The face of the target that this nanobody covers is mostly nonpolar, built from the edges of strands and a loop near the chain's end, with a few charged residues around it. The target is UPF0235 protein H0X00_16105 from Sporichthya sp., perhaps one domain of it. Structures and effects alike are computed, each effect resting on how a structure prediction model rates the interface; nothing here is measured.

Target: MRVAIRVRPGSTRARVGGVHAEALVVQVSERAVDGKATEAALRALAAAFGVPRREIRLVSDPTSRNKVVAVTGDPVAL

Starting nanobody: QVQLVESGGGSVQPGESLRLSCQASGRIDDDLSMAWYRQAPGKQRELVARIFKGGVGMYGDSAWGRFTISRDNTRNTVYLQMTSLNVEDTAVYYCNGAKRPSPGSRDTYEYWGRGTQVTVSS

Predicted complex (target, then binder):
């Protein structure tokens, strides 16, 4: 399954929730350097779906903030 | 107890669009995530799209970029807007609602509609 996410780096805390232009907002405290914000966002997303990190895979990274993520299986809840 | 009724199925030509509706008979619990599944003859049922609380959609590979799931809580209705249809989209489409009965539960309650036929042929 694929989901569009919008990463907001440099937040005071990690949070998954809210919608921006039909994408799931993922806030992380990490800065947008060396892929740290991206990895933190994928970890936060895995936690929100209640799945292991290995079931979350980056599919496309068309910009630093807008990403498409693959989720293995069918998580029924956030 | 929730009953789900699909509508909007029909016959269309390749490249055309179709919008499916799923009406719930009663108030949809805010925690109920809604989905569309489909099953073609001789194939396993597959998840097409799921919409979560807050309006975020998640899509199968075949639906990505072509289909949009949406939810209108005021009308207790879930939609699937399908575009760029091809013959491989021919199937019975089922509405599904799912939730966990409580936080931390491993069980999932599910509700299923009876399905609506979509046929794509030239």
């Amino acid at each position: 399954m694929r989901v569009a996410i919008r990463v907001r780096p440099g937040s005071t805390r990690a949070r998954v929730g809210g919608v921006h232009a039909e994408a799931l907002v993922v806030q992380v405290s990490e800065r947008a350097v060396d892929g740290k914000a991206t990895e933190a966002a994928l970890r936060a997303l895995a936690a929100a779906f209640g799945v292991p990190r290995r079931e979350i895979r980056l599919v496309s990274d068309p910009t630093s903030r807008n990403k498409v993520v693959a989720v293995t299986g069918d998580p029924v809840a956030l | 107890q929730v009953q789900l009724v699909e509508s909007g199925g029909g016959s269309v030509q390749p490249g055309e669009s179709l919008r499916l509706s799923c009406q719930a008979s009663g108030r949809i619990d805010d925690d109920l995530s809604m989905a569309w599944y489909r099953q073609a003859p001789g194939k396993q049922r597959e998840l097409v799209a799921r919409i979560f609380k807050g309006g975020v959609g998640m899509y199968g590979d075949s639906a990505w970029g072509r289909f949009t799931i949406s939810r209108d809580n005021t009308r207790n209705t879930v939609y699937l807007q399908m575009t760029s249809l091809n013959v491989e989209d021919t199937a019975v489409y089922y509405c599904n609602g799912a939730k966990r009965p409580s936080p931390g539960s491993r069980d999932t309650y599910e509700y299923w509609g009876r399905g609506t036929q979509v046929t794509v042929s030239s």

Residues are numbered straight along each chain, not by an antibody scheme. On the target, M1, V3 and L24 offer greasy strand surface, F49 adds a ring, and the loop from D74 to L78 runs alongside. In the starting nanobody, R50 forms a salt bridge with the target's D74, and D61 forms one with its R2. F52 lies over F49 and the loop, while framework residue W64 covers R2, V3, A4 and V68. Each round below substitutes residues in the parent, the best design so far.

The first round makes S33Y/G57Y/Y59F. In the parent, the S33 side chain hydrogen-bonds to the backbone of the target's V76, G57 just grazes R2 and V3, and Y59 pairs backbone to backbone with R2. The predicted effect is negative, and the parent stays. The model settles on no reliable placement for the new residues, so there are no contacts to explain the result; the bulk added at 33 and 57 may be hard to fit.

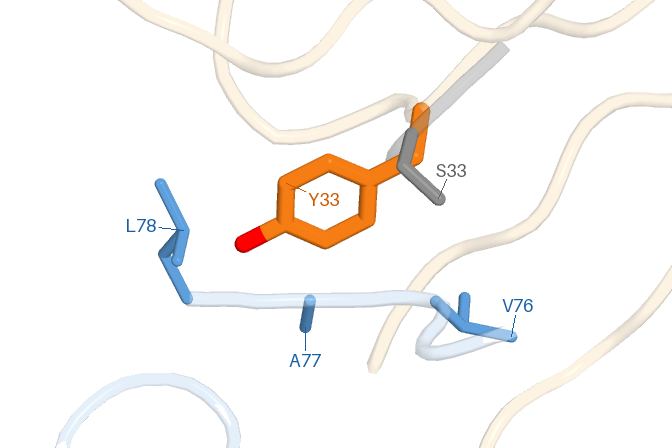
Close-up of S33Y near the target's V76, A77 and L78, with the old side chain gray, the new one orange and the target's residues blue. Each close-up shows one of several predicted models, with close polar atoms joined by dashes; the discussion ignores those that don't recur across predictions.

Next comes S33N/R50Y/F52D. S33 and R50 hold V76 and D74 as described, R50 also touching V76, and F52 covers F49, P75, V76, A77 and L78. This combination is expected to hurt badly, and the parent is kept. Again the new side chains have no dependable placement. Charge is a likely culprit: the positive partner of the target's D74 is gone, and a negative group replaces a greasy ring.

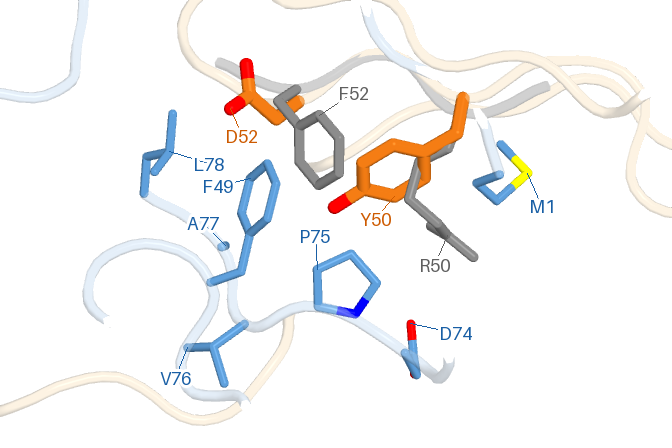
Close-up of F52D and R50Y, with the target's M1, F49, D74, P75, V76, A77 and L78.

The third round substitutes F52I/V56P/Y59Q. F52 has the broad nonpolar contact just listed, V56 touches the target's L24, and Y59 has its backbone pairing with R2. The change is expected to hurt, so the parent is unchanged. I52 reaches only V76 and L78. P56 touches E22, A23 and L24, and Q59 keeps the backbone bond. Elsewhere, W64 loses V3 and A4, and A98 loses V76. Isoleucine, smaller than phenylalanine and without a ring, probably covers too little of this surface.

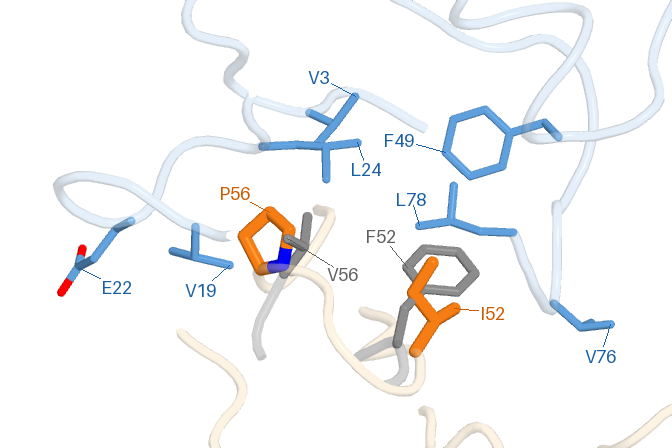
Close-up of F52I and V56P, with the target's V3, V19, E22, L24, F49, V76 and L78.

Now V56P/M58V/T108V. V56 sits on L24, M58 spans the target's M1, V3, V71 and P75, and T108 only brushes V76. The predicted effect is close to nil, and the parent remains. P56 touches V19 and L24, V58 keeps M1 and V3 but gives up V71 and P75, and V108 now rests on V76. Gains and losses of nonpolar contact may simply offset each other.

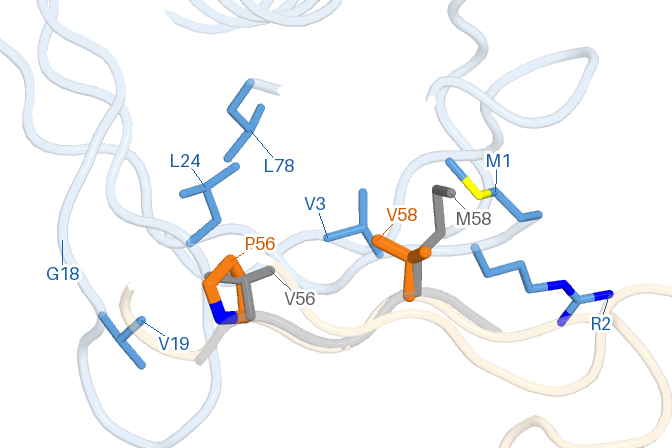
Close-up of M58V and V56P, with the target's M1, R2, V3, G18, V19, L24 and L78.

M58V returns in the next round, this time as V56L/M58V. The old residues are the same V56 on L24 and M58 on M1, V3, V71 and P75. Here the predicted effect is positive, and this design becomes the new parent. L56 touches V3 as well as L24, and V58 holds M1 and V3. R100 gains A77, while F52 loses P75. Leucine's longer nonpolar side chain plausibly suits this greasy patch, though M58V came with it.

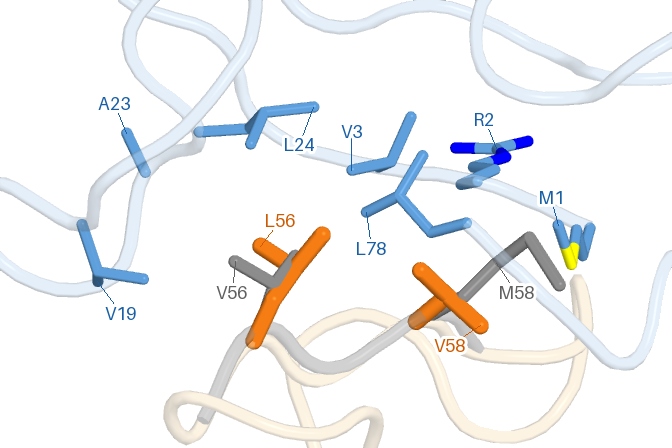
Close-up of V56L and M58V, with the target's M1, R2, V3, V19, A23, L24 and L78.

The following round tries A98W/R106Q. A98 is a small CDR3 contact on the target's V76, and R106 has no lasting contact. The model expects neither help nor harm, so the parent stands. W98 still meets only V76, and Q106 meets nothing steadily. F52 picks up M1 and P75, while R100 lets go of A77. The large ring finds no additional partner of its own, which may be why its size brings no benefit.

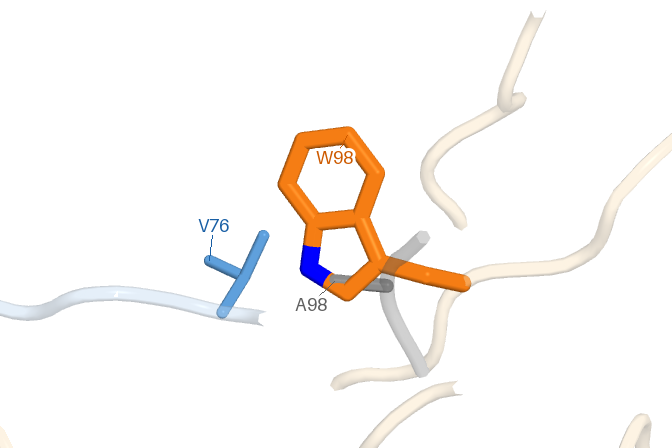
Close-up of A98W beside the target's V76.

In the next round the substitutions are L56N/Y59H/A98Q. L56 touches V3 and L24, Y59 keeps its backbone bond to R2, and A98 rests on V76. Together they are expected to hurt badly, and the parent holds. The N56 side chain hydrogen-bonds to the backbone of the target's G18 and still touches L24, but V3 is lost. H59 preserves the backbone bond, Q98 only skims V76, and F52 and V58 both gain P75. Polar groups probably fit poorly where nonpolar ones sat at 56 and 98, and one new hydrogen bond does not make up for it.

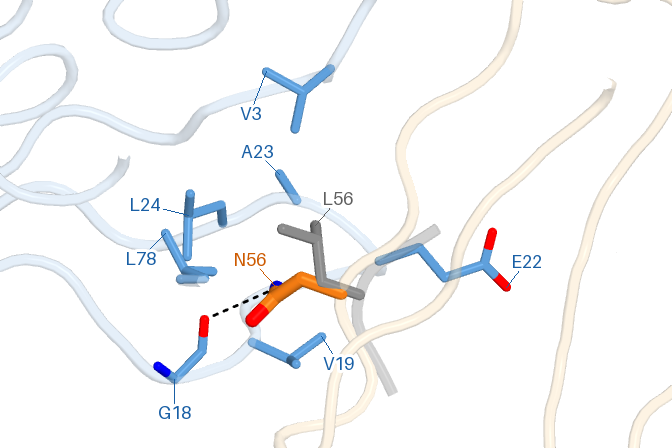
Close-up of L56N, with the target's V3, G18, V19, E22, A23, L24 and L78.

V58D/K99R follows. V58 lies against the target's M1 and V3, and K99 has no stable partner. The predicted effect is strongly negative; the parent is retained. Neither new residue is placed with confidence. A likely reason is that aspartate brings a charge to a spot lined with nonpolar side chains.

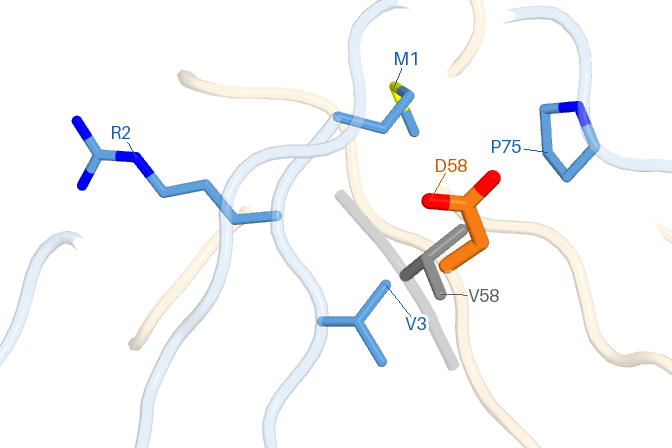
Close-up of V58D, with the target's M1, R2, V3 and P75.

The next round combines F52Y/V58A/T108H. F52 covers F49, V76, A77 and L78, V58 covers M1 and V3, and T108 touches V76. This trio is expected to help, and it becomes the parent. Y52 keeps all four of the old contacts, adds M1, and its side chain hydrogen-bonds to the backbone of P75. A58 retains only M1, and H108 has no steady contact. Tyrosine keeps the aromatic ring and adds a polar hydroxyl, which may account for some of the gain, but nothing here separates the three.

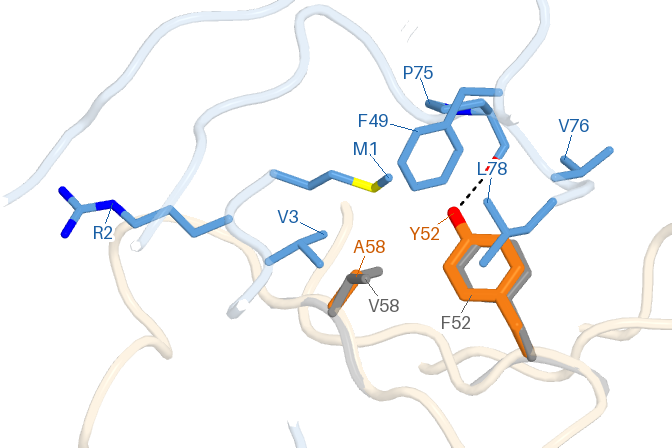
Close-up of F52Y and V58A, with the target's M1, R2, V3, F49, P75, V76 and L78.

With that parent, S33L/R50Y replaces the serine that hydrogen-bonds to V76's backbone and the arginine that bridges to D74 and touches V76. The pair is expected to hurt badly, and the parent stays in place. The model offers no trustworthy position for either residue. Leucine's side chain cannot hydrogen-bond and tyrosine lacks arginine's positive charge, so both old polar interactions are probably lost.

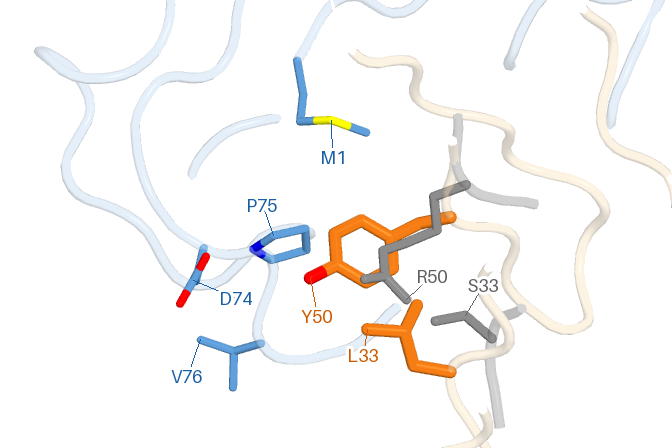
Close-up of R50Y and S33L, with the target's M1, D74, P75 and V76.

Y52N/G54E/G55R comes next. Y52 holds M1, F49, V76, A77 and L78 plus the backbone of P75, while G54 and G55 each graze V19. A large negative effect is predicted, and the parent is not replaced. N52 merely grazes L78, E54 skims G18 and V19, and R55 finds nothing steady. L56 gains A23, but S33 loses its bond to V76 and A98 loses its contact there. The small, polar asparagine probably cannot replace the aromatic ring.

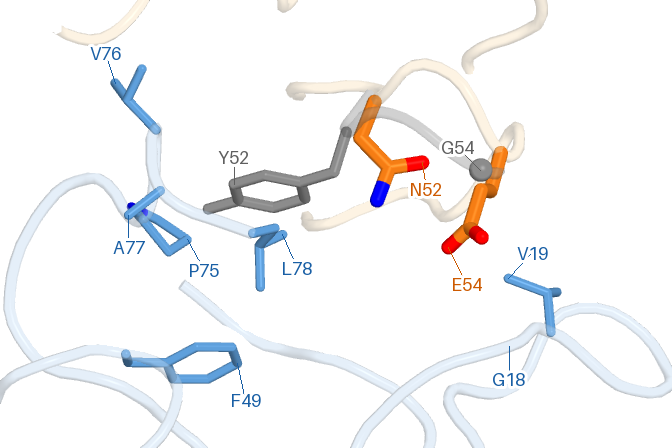
Close-up of Y52N and G54E, with the target's G18, V19, F49, P75, V76, A77 and L78.

In the next round, G54Q/A58L enlarges two small residues: G54, which grazes V19, and A58, which touches M1. It is expected to hurt, leaving the parent as it was. Yet contacts multiply. Q54's side chain hydrogen-bonds to the backbone of L78 and also touches that residue, L58 reaches M1, R2, V71 and P75, and W64 gains V3. Y52 trades M1 for P75. The contacts do not explain the result.

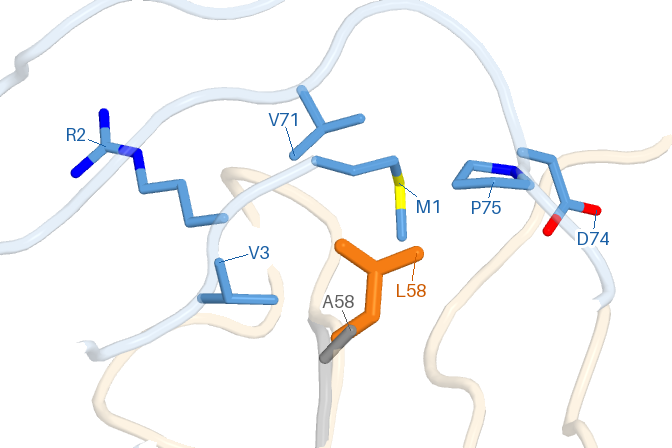
Close-up of A58L, with the target's M1, R2, V3, V71, D74 and P75.

R50M/G57R/K99R is next. R50 bridges to D74 and touches V76, G57 grazes R2, and K99 grazes V76. The model predicts a large loss, and the parent carries on. M50 touches P75 and V76. R57 forms a salt bridge with the target's E22, and R99 still only grazes V76. L47 gains P75, and R100's side chain hydrogen-bonds to the backbone of A77. However, S33 loses its bond to V76, and Y37 and L47 both lose D74. Uncharged methionine cannot pair with D74, and that probably costs more than the new salt bridge returns.

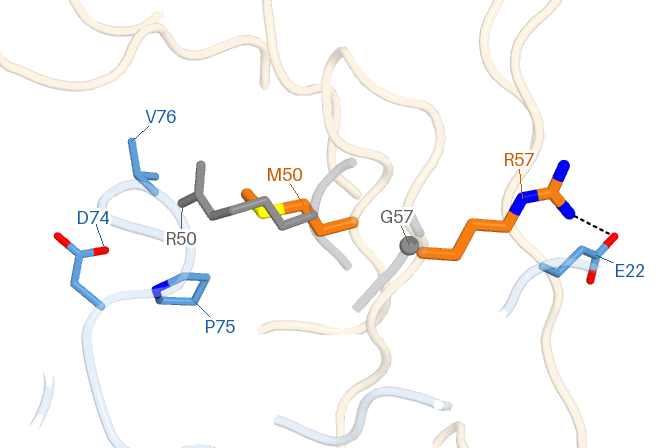
Close-up of R50M and G57R, with the target's E22, D74, P75 and V76.

Another round gives D29S/K53R/A58M. D29 and K53 have no steady contact with the target, and A58 sits on M1. The predicted effect is negative, so the parent persists. S29 and R53 still find no steady partner, while M58 touches M1, R2, V3, V71 and P75. W64 gains V3, and Y52 again swaps M1 for P75, as it does with L58. Extra bulk at 58 may crowd the neighboring tyrosine.

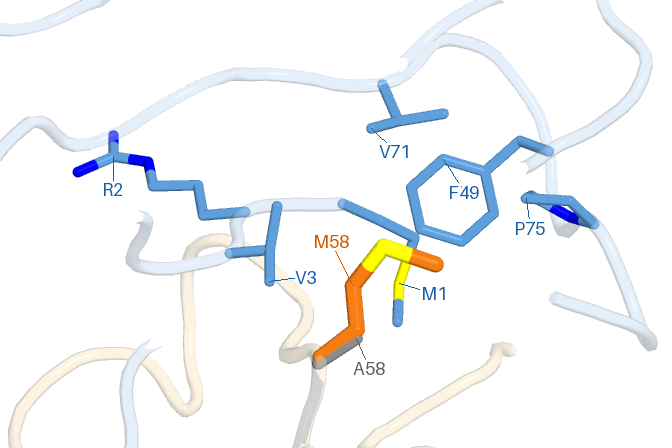
Close-up of A58M, with the target's M1, R2, V3, F49, V71 and P75.

G54E/G57N/R100T changes two glycines that only graze the target, at V19 and R2, and an arginine resting on A77. This is expected to hurt, and the parent keeps its place. E54 touches L78, N57 grazes R2 and V3, and T100 skims V76 and A77. Y52 gives up L78 for P75, and H108 gains V76. A charged glutamate against nonpolar L78 is one plausible cost.

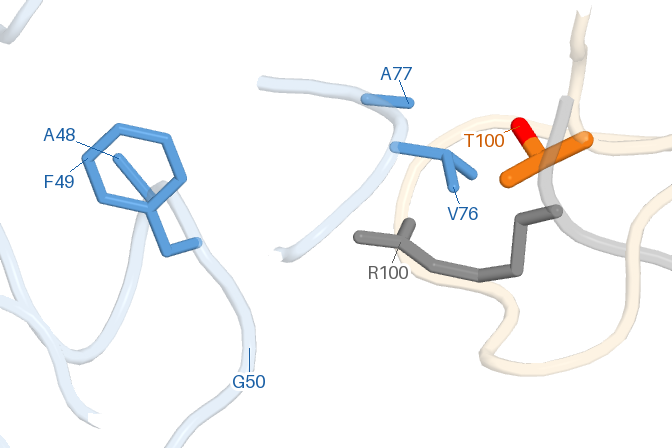
Close-up of R100T, with the target's A48, F49, G50, V76 and A77.

R50L/L56Y then removes the arginine paired with D74 and the leucine on L24. The pair is expected to hurt badly, and the parent is not displaced. L50 only skims M1 and P75, though Y56 touches V3, L24 and F49. The whole binding pose shifts: S33 loses V76, and Y37 and L47 lose D74. Losing the positive charge opposite D74 is again the likely reason.

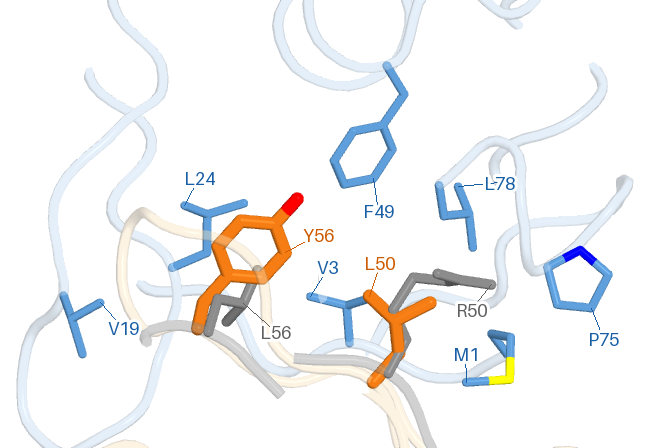
Close-up of L56Y and R50L, with the target's M1, V3, V19, L24, F49, P75 and L78.

The best design overall is therefore the parent carrying F52Y/V56L/M58A/T108H relative to the start, and its interface is predicted to be far better than the original.

Final nanobody: QVQLVESGGGSVQPGESLRLSCQASGRIDDDLSMAWYRQAPGKQRELVARIYKGGLGAYGDSAWGRFTISRDNTRNTVYLQMTSLNVEDTAVYYCNGAKRPSPGSRDHYEYWGRGTQVTVSS

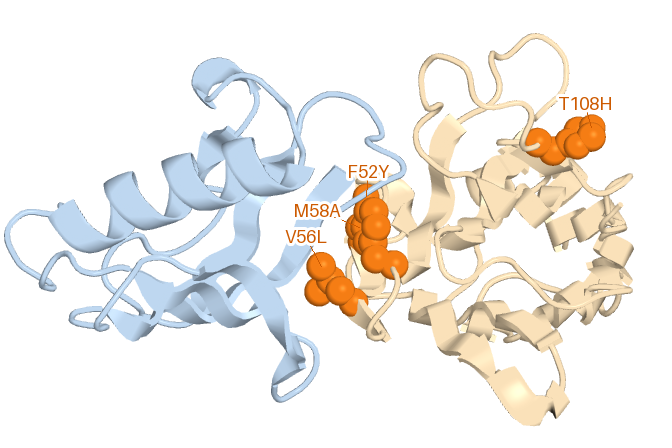
The whole final complex, with the target pale blue, the binder pale orange and the side chains that differ from the start shown as orange spheres.

What does this target want from a binder? The predictions favor a positive charge at binder position 50, facing the target's D74: tyrosine, methionine and leucine all appear there only in designs that fare far worse, though always with other substitutions. Position 52 wants an aromatic side chain over F49 and the V76 to L78 stretch. Tyrosine appears in the best design, while isoleucine, asparagine and aspartate accompany losses. Position 56 seems to want a medium-sized nonpolar residue, with leucine favored against V3 and L24.

Position 58 appears to suit a small nonpolar residue beside M1. Leucine and methionine touch more there yet come with worse predictions, a reminder that more contacts need not mean a better interface. Serine at 33 is worth keeping for its bond to V76's backbone, since every replacement tried sits in a losing combination. So do all the replacements at Y59 and at glycines 54, 55 and 57, though no round isolates them. Above all, the predictions advise against placing negative charge on the greasy surface, or giving up the positive charge that faces D74.